# A minibinder against pyroglutamyl-peptidase I

The starting design was a 65-residue minibinder set against bacterial pyroglutamyl-peptidase I.

Target sequence: APFLKTPRGPPPAGRAAPPPPRGRPPPPPPETRPDIVVCAGQAGGRPDITVERLAINLDDARIPDAAGAEPIDEPIVPGGPAAYFSTLPVKACVAAVRAAGLPASVSHTAGTFVCNHVFYGLAHLIATELPGLRGGFVHVPYAPEQVVDRAQPSLPVTAVTRALCEIAVTAAHTRTDIRAAGGTTH

Starting binder sequence: DDLEKFLRSLEANYRVRMVPTWVVTKSGERILIPVFVRDDDDDDDDDVEEAKKLLKELKEEIKNR

Predicted starting complex, target first:
């Protein structure tokens, strides 16, 4: 996919061993499967860090994708379940971010386009192909630089970095989520 | 593997860049943090570089926890 400043390959790895033949970089180390995946994306207009609880089996696009497709009310995985819950300890993660002095909440919708599609697809892979992997999705607000001339909520990148750290560490150290109120009435 | 293939398929289909970081905690947990940024125009290289800086700081912070 042509999307990078170096769209064809990784940079060569540095190491003491004799170099491989010219023409391609050495292969990366064998990939081990992660224990946890914490996806992150931006949801402009939200005032806090939101840890997504729910991925739904729905594409309802507001704009065309890269292929020009604009699915409306179509399943992400035909025949798949209507929804998956995050396998992150979402309430513990929110509590940890709040304890660090940063605003956070449990969100019950990652939308119906790219971010929800990512989340649902990850959850489906976990359920069907990658048992034992735990994962979820975190939405972050705009950075202040993105909204200097608009009346929109924002958090500095340093705050977002700290929040993601608290979420990742909490997910790593917590197998069973805490019991706390995290629902919404509206 | 299947996870990497899935994540890479999203870049082409949705005009997003996926910037991954791998972190290992003190207790040995392996965490993958893929950050998705929009791939709108020439400014997407700046957004990718900002995501890489964020993830570098995040990686340093997590490894001590």
């Amino acid at each position: 996919a042509p999307f990078l400043k170096t769209p064809r390959g990784p940079p060569p790895a540095g190491r003491a061993a004799p170099p491989p033949p010219r023409g391609r970089p050495p292969p990366p180390p064998p990939e081990t499967r992660p224990d946890i995946v914490v996806c992150a994306g931006q949801a402009g207009g939200r005032p806090d860090i939101t840890v997504e609880r729910l991925a739904i089996n729905l594409d309802d696009a507001r704009i065309p994708d890269a292929a020009g497709a604009e699915p409306i009310d179509e399943p992400i995985v035909p025949g798949g379940p209507a929804a998956y819950f995050s396998t992150l300890p979402v309430k513990a993660c929110v509590a940890a971010v709040r304890a660090a002095g940063l605003p956070a909440s449990v969100s019950h919708t990652a939308g119906t386009f790219v971010c929800n599609h990512v989340f649902y697809g990850l959850a489906h892979l976990i359920a069907t192909e990658l048992p034992g992997l735990r994962g979820g999705f975190v939405h972050v607000p705009y950075a202040p630089e993105q909204v200097v001339d608009r009346a929109q909520p924002s958090l500095p990148v340093t705050a977002v970095t700290r929040a993601l750290c608290e979420i990742a560490v909490t997910a790593a150290h917590t197998r069973t989520d805490i019991r706390a109120a995290g629902g919404t009435t509206h | 593997d299947d996870l990497e293939k899935f994540l890479r398929s999203l870049e082409a289909n949705y005009r997003v860049r996926m910037v991954p970081t791998w972190v290992v905690t003190k207790s040995g947990e392996r965490i993958l943090i893929p950050v998705f940024v929009r791939d709108d125009d020439d400014d997407d290289d700046d957004d990718v570089e900002e995501a890489k800086k964020l993830l570098k700081e995040l990686k340093e912070e997590i490894k001590n926890r």

The binder's second strand ran alongside a target strand, forming backbone hydrogen bonds with target I36, V38 and A40. Its first helix laid F6, L10 and Y14 against the target helix spanning V114 to L125. Its second helix presented L54, L58 and I62 to another target helix, from V157 to V169.

All structures and changes in binding described here came from computation, not measurement. Each design was made from the best one so far, called the current lead, and compared with it. Swaps always name binder residues.

## D2K, V16F and D39W

Grafting D2K, V16F and D39W onto the starting design loosened its predicted grip on the target. Binder K2 turned a like-charge pairing with target E129 into a salt bridge, and F16 reached target T6, P7 and V114. However, W39 lost a faint contact with target F3, and a shift in pose brought binder E50 near target E145. That repulsion may have offset the gains, but no single swap could be blamed.

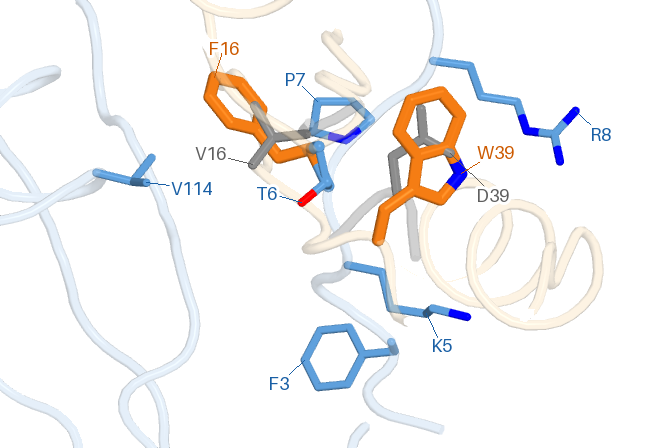
V16F and D39W with target F3, T6, P7 and V114; old side chains are gray, new ones orange and target residues blue. Each close-up shows one of several predicted models, with close polar atoms joined by dashes; the text counts only contacts that most of the models share.

## I31V

Judged against the current lead, the I31V design's modelled hold was looser. Isoleucine had bridged target I36 and A168, whereas valine, one carbon smaller, kept only I36, and the binder moved. The site appeared to need enough reach to touch both the target's strand and its helix.

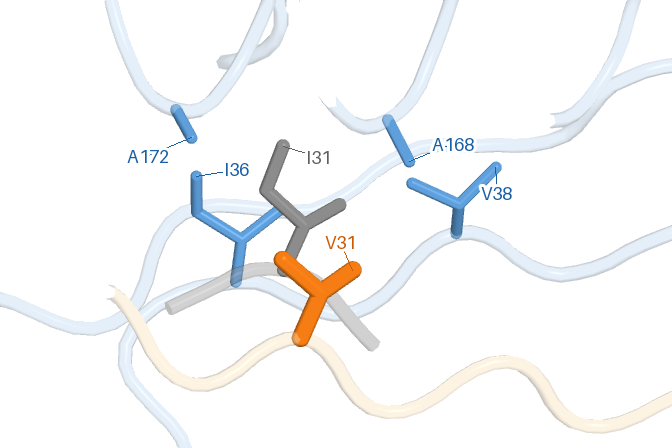
I31V with target I36, V38, A168 and A172.

## L10Q, L54Y and E57N

It seemed from the prediction that the L10Q, L54Y and E57N design bound less strongly than the current lead. Binder Q10 still met target V118, Y54 extended from target V157 to P2 and T161, and N57 gave up a marginal contact with target T161. The pose changed, and binder E61 gained a salt bridge to target R162. These mostly added contacts did not explain the loss.

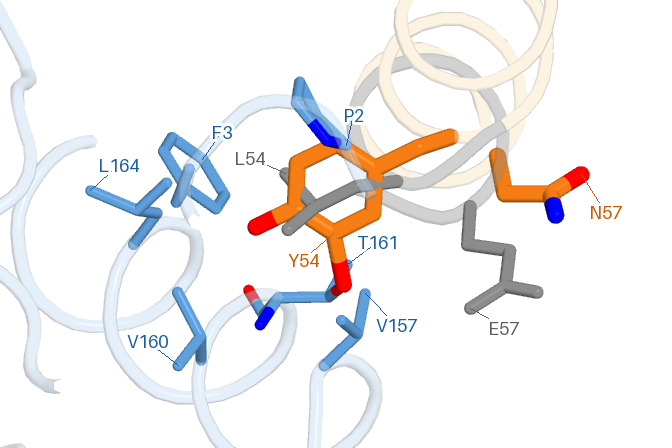
L54Y and E57N with target P2, V157, T161 and L164.

## D2L, P34F and I62W

Predicted binding under D2L, P34F and I62W was preserved. Binder L2 removed the negative charge beside target E129. F34 added a backbone hydrogen bond to target V38, as expected on restoring the amide hydrogen that proline lacks, and W62 extended to target A168. Together they repositioned the binder without a net benefit and were not kept.

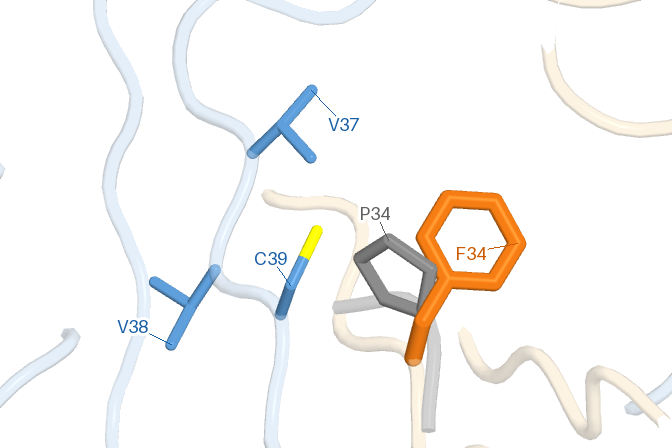
Binder P34F with target V37, V38 and C39.

## L10T

Grafting L10T onto the current lead left its computed grip essentially unchanged. Threonine rested against target V118 as leucine had, although binder I31 lost touch with target I36. A smaller, partly polar side chain apparently sufficed here, but the lead kept leucine.

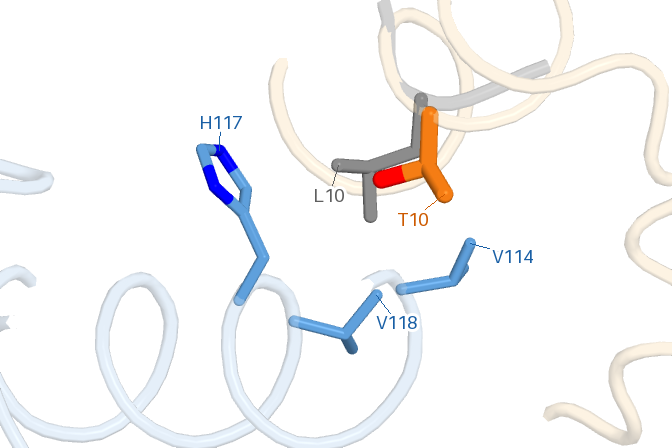
L10T with target V114, H117 and V118.

## E11R, I31S and D39Y

Against the current lead, the predicted hold of the E11R, I31S and D39Y design was far looser. It could not be placed reliably, so its contacts were unknown. Beforehand, binder E11 had no stable partner and D39 only grazed target F3, while I31 sat against target I36 and A168. A small polar serine at that hydrophobic site was a plausible cause, consistent with I31V, but it was not tested alone.

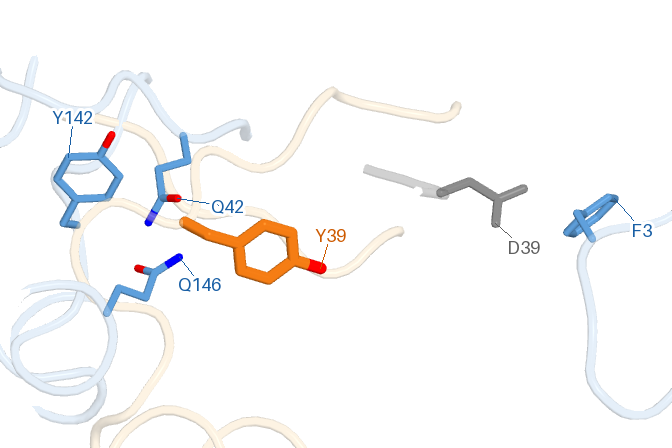
D39Y, laid onto the earlier design's pose, with target F3, Q42, Y142 and Q146.

## V16A

The V16A design seemed, in the model, to bind less strongly than the current lead. Valine had only brushed target V114, and alanine made no lasting contact. So small an interface change hardly explained the result. Valine favors strands more than alanine does, so it may also have supported the binder's first strand.

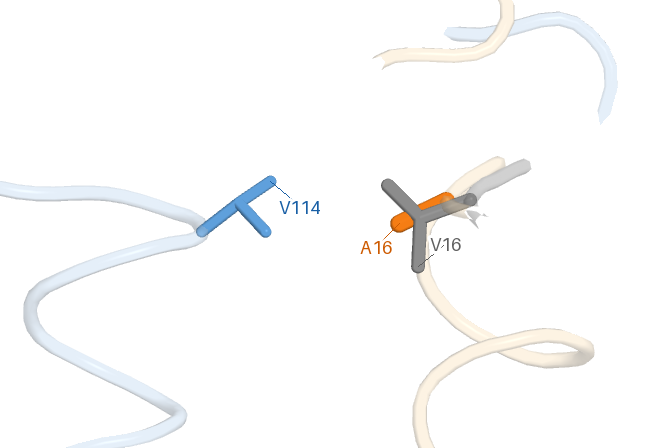
V16A with target V114.

## L54M

Computed binding under L54M was improved. Leucine had touched only target V157, while methionine lay along V157, T161 and L164. The binder resettled, bringing its I62 against target A168. The flexible, unbranched side chain probably followed this helical face more closely in that pose. This design became the current lead.

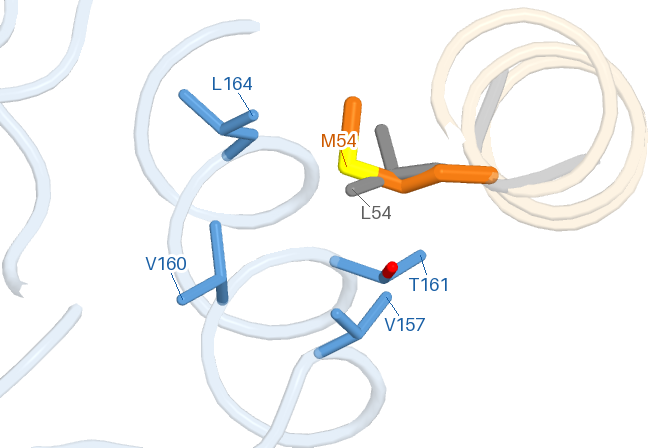
L54M with target V157, V160, T161 and L164.

## L3I, L10K and L58Q

Grafting L3I, L10K and L58Q onto the new lead greatly loosened its predicted grip. Binder I3 traded target L125 for L130 and L133, K10 gained a hydrogen bond to target H117, and Q58 lost target L164. In the altered pose, binder F6 left target V118 and binder I33 left target V38. Putting a charge and an amide against largely hydrophobic surfaces may have been costly, although their effects were not separated.

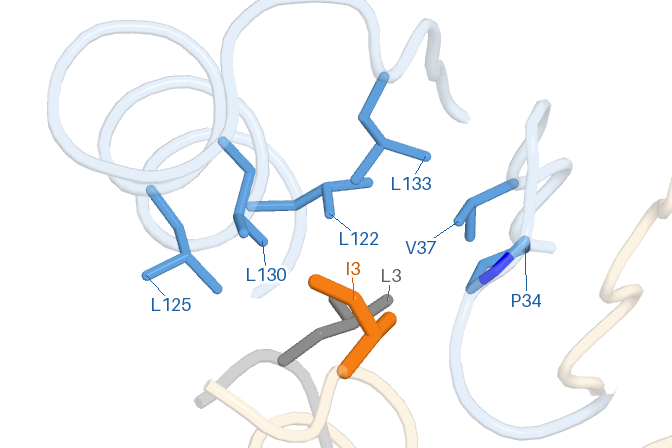
L3I with target P34, L125, L130 and L133.

## L3M

Judged against the current lead, the L3M design's computed hold was looser. Methionine kept target L125 and gained L122 but let go of target P34. Binder F6 and I62 also lost target V118 and A168, respectively. The substitution that had helped at position 54 thus hurt here, perhaps because leucine better linked the target's loop to its helix.

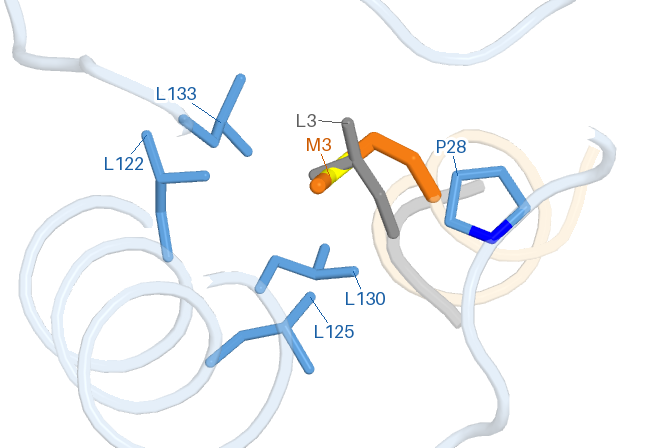
L3M, with the old binder laid onto the new pose, beside target P28, L122, L125, L130 and L133.

## P34A, V35Y and D44F

It seemed from the prediction that the P34A, V35Y and D44F design bound more strongly than the current lead. Binder A34 gave up proline's contacts with target V37 and C39 but added a backbone hydrogen bond to V38. Where valine had only skimmed target A40, Y35 covered target A40, G41 and V140. Binder F44, like the aspartate before it, had no stable partner.

The pose shifted, and binder M54 lost target T161. Fuller strand pairing and the added aromatic surface probably outweighed the losses, though no swap was isolated, and the same hydrogen bond had brought no net gain in the P34F design. All three swaps passed into the new lead.

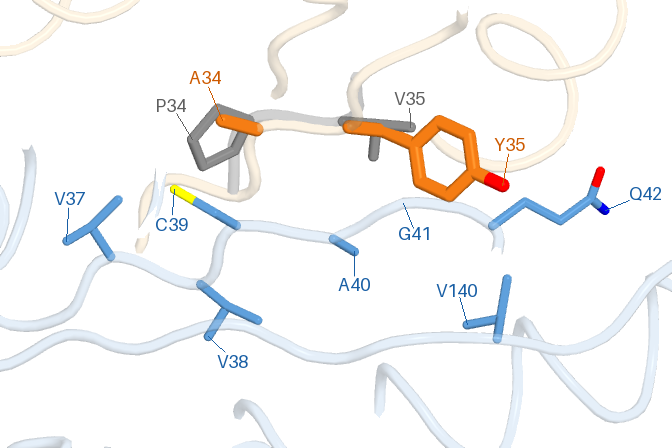
Binder P34A and V35Y with target V38, A40, G41 and V140.

## D1N, N13Y and F36W

Modelled binding under D1N, N13Y and F36W was preserved. Binder N1 reached target E31, and Y13 made a backbone hydrogen bond with target A66. W36 kept the backbone bond to target A40 and the contact with V118, while exchanging target C39 for F137. The larger ring seemed to be accommodated by a change of pose, and the lead stood.

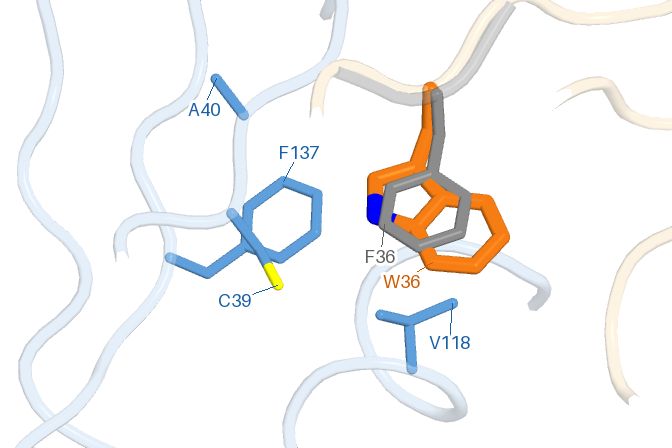
F36W with target C39, A40, V118 and F137.

## Y14F, M54L and I62V

Grafting Y14F, M54L and I62V onto the current lead left its predicted grip about the same. Lacking a hydroxyl, binder F14 lost the hydrogen bond to target H117 but touched target D65, F113, V114 and H117. V62 retained target C165 and V169. L54 now reached target V157, V160 and T161, while binder Y35 picked up target L164. Methionine's earlier advantage may therefore have depended on its surroundings. The swaps were not adopted.

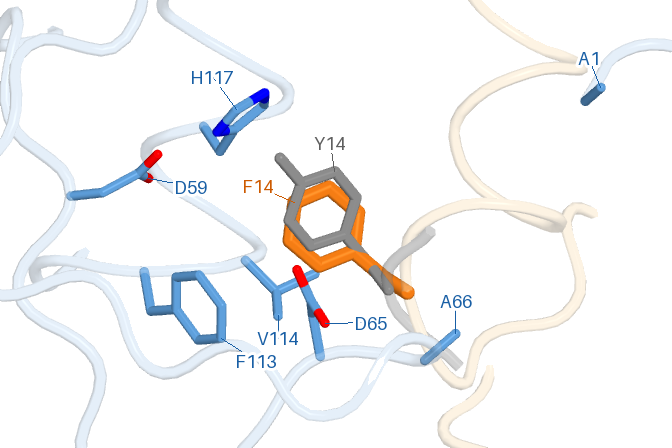
Y14F with target D65, F113, V114 and H117.

## Y14V, R15Y and E61N

Compared with the current lead, the Y14V, R15Y and E61N design had a looser modelled hold. Binder V14 still touched target V114 and H117, but without the hydrogen bond. Y15 spread over target D65 to A67, while N61 kept only a faint contact with target T161 and C165. Since phenylalanine had been tolerated at position 14, losing the ring was a likelier cause than losing the hydroxyl, though the other swaps and the shifted pose could also have contributed.

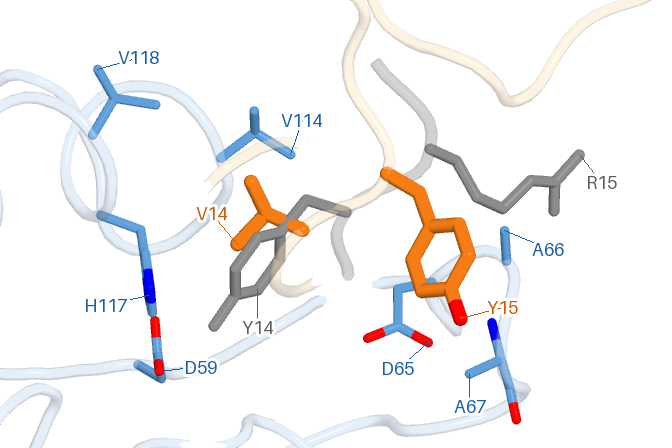
Y14V and R15Y with target D65, A66, A67, V114 and H117.

## L32I

The L32I design appeared, by computation, to bind about as strongly as the current lead. Isoleucine kept leucine's contacts with target P34 and V37 and its backbone bonds to target I36 and V38. The binder moved, and its E61 left target C165. Either isomer seemed to suit the site, and leucine stayed.

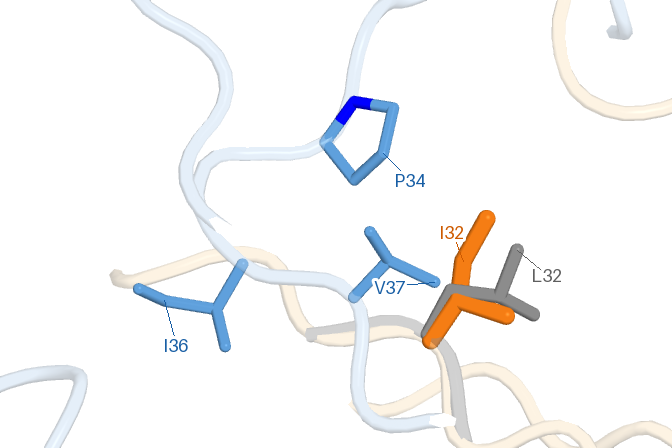
L32I with target P34, I36 and V37.

## L10N, Y14F and E61M

Predicted binding under L10N, Y14F and E61M was maintained. Binder N10 kept target V118 but lost F3, and F14 again exchanged its hydrogen bond for contacts with target D65 and F113. M61 extended beyond target C165 to T161 and R162. The lead was unchanged, but the result suggested once more that position 10 could accept a small, neutral polar residue.

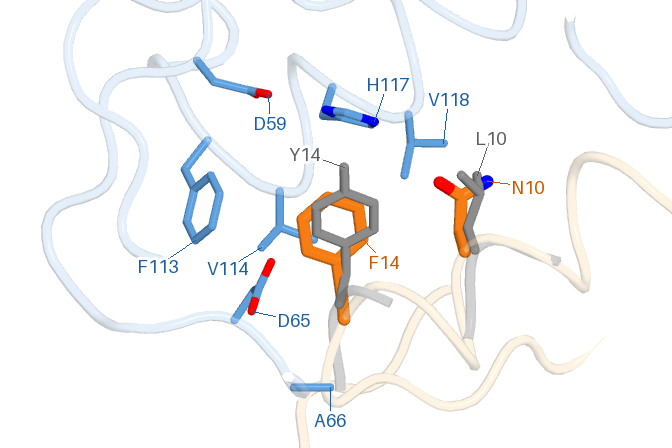
Y14F and L10N with target D65, F113, H117 and V118.

## E29T

Grafting E29T onto the current lead made little difference to its computed grip. Threonine retained target A172 and added D35 and I36, while binder I62 moved from target V169 to A168. The wider contact at this end of the strand brought no evident benefit, and the swap was not kept.

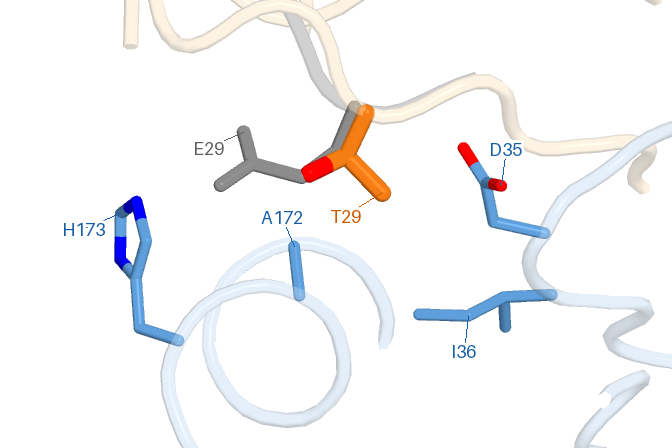
E29T with target D35, I36, A172 and H173.

## L3I, R15N and I62V

Judged against the current lead, the predicted hold of the L3I, R15N and I62V design was neither firmer nor looser. In a shifted pose, binder I3 lost target V37 but kept target P34, L125 and L133. N15 still met target A66, and V62 still met target C165 and V169. The lead stood. Tolerance of L3I here pointed toward L10K or L58Q as the source of the earlier large loss, although the lead had changed in between.

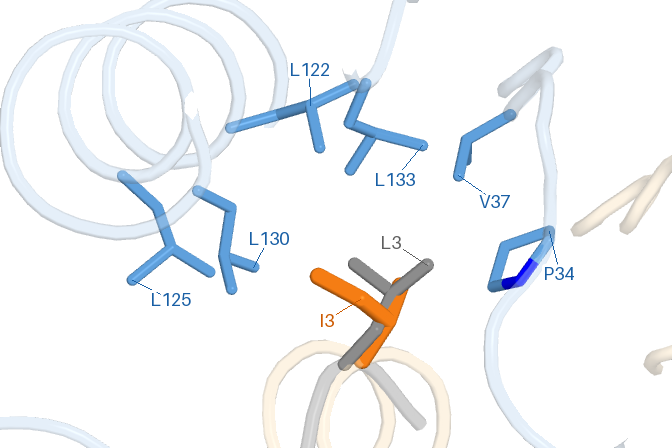
L3I with target P34, V37, L125 and L133.

## The overall best design

The best design carried P34A, V35Y, D44F and L54M. It was predicted to bind better than the starting design, and its interface was modelled with confidence.

Final binder sequence: DDLEKFLRSLEANYRVRMVPTWVVTKSGERILIAYFVRDDDDDFDDDVEEAKKMLKELKEEIKNR

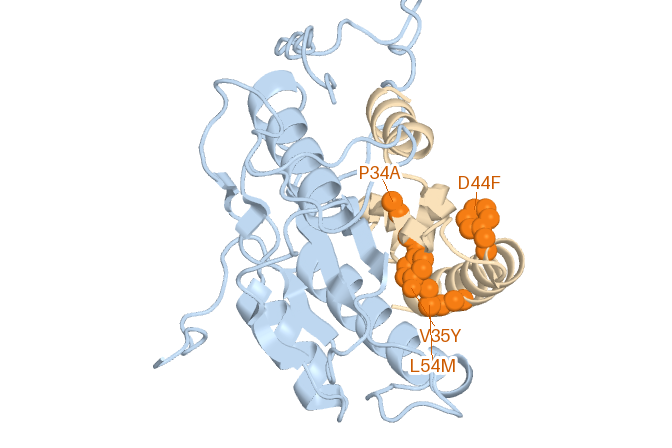
The whole final complex, with the target pale blue, the binder pale orange and side chains that differ from the start as orange spheres.

## What this target wants from a binder

The predictions favored a binder strand paired with target I36 to A40, flanked by helices with hydrophobic faces. On that strand, they favored isoleucine at 31, leucine or isoleucine at 32 and an aromatic ring at 36. Alanine at 34 and tyrosine at 35 belonged to a favored combination that also included the noncontacting F44.

On the binder's first helix, the models supported leucine or isoleucine at 3 and a ring at 14 beside target V114 and H117. Binder F6 contacted the target broadly but was never varied. On the second helix, they favored methionine at 54, at least in one setting, and the best design kept leucine at 58 against target L164. Position 62 accepted hydrophobic residues of varied size.

The predictions argued against shortening binder I31 or V16 and against methionine at 3. Less certainly, because these swaps came with others, they disfavored a positive charge at 10, a polar residue at 58 and removal of the ring at 14. Extra contacts or a new salt bridge did not reliably strengthen predicted binding.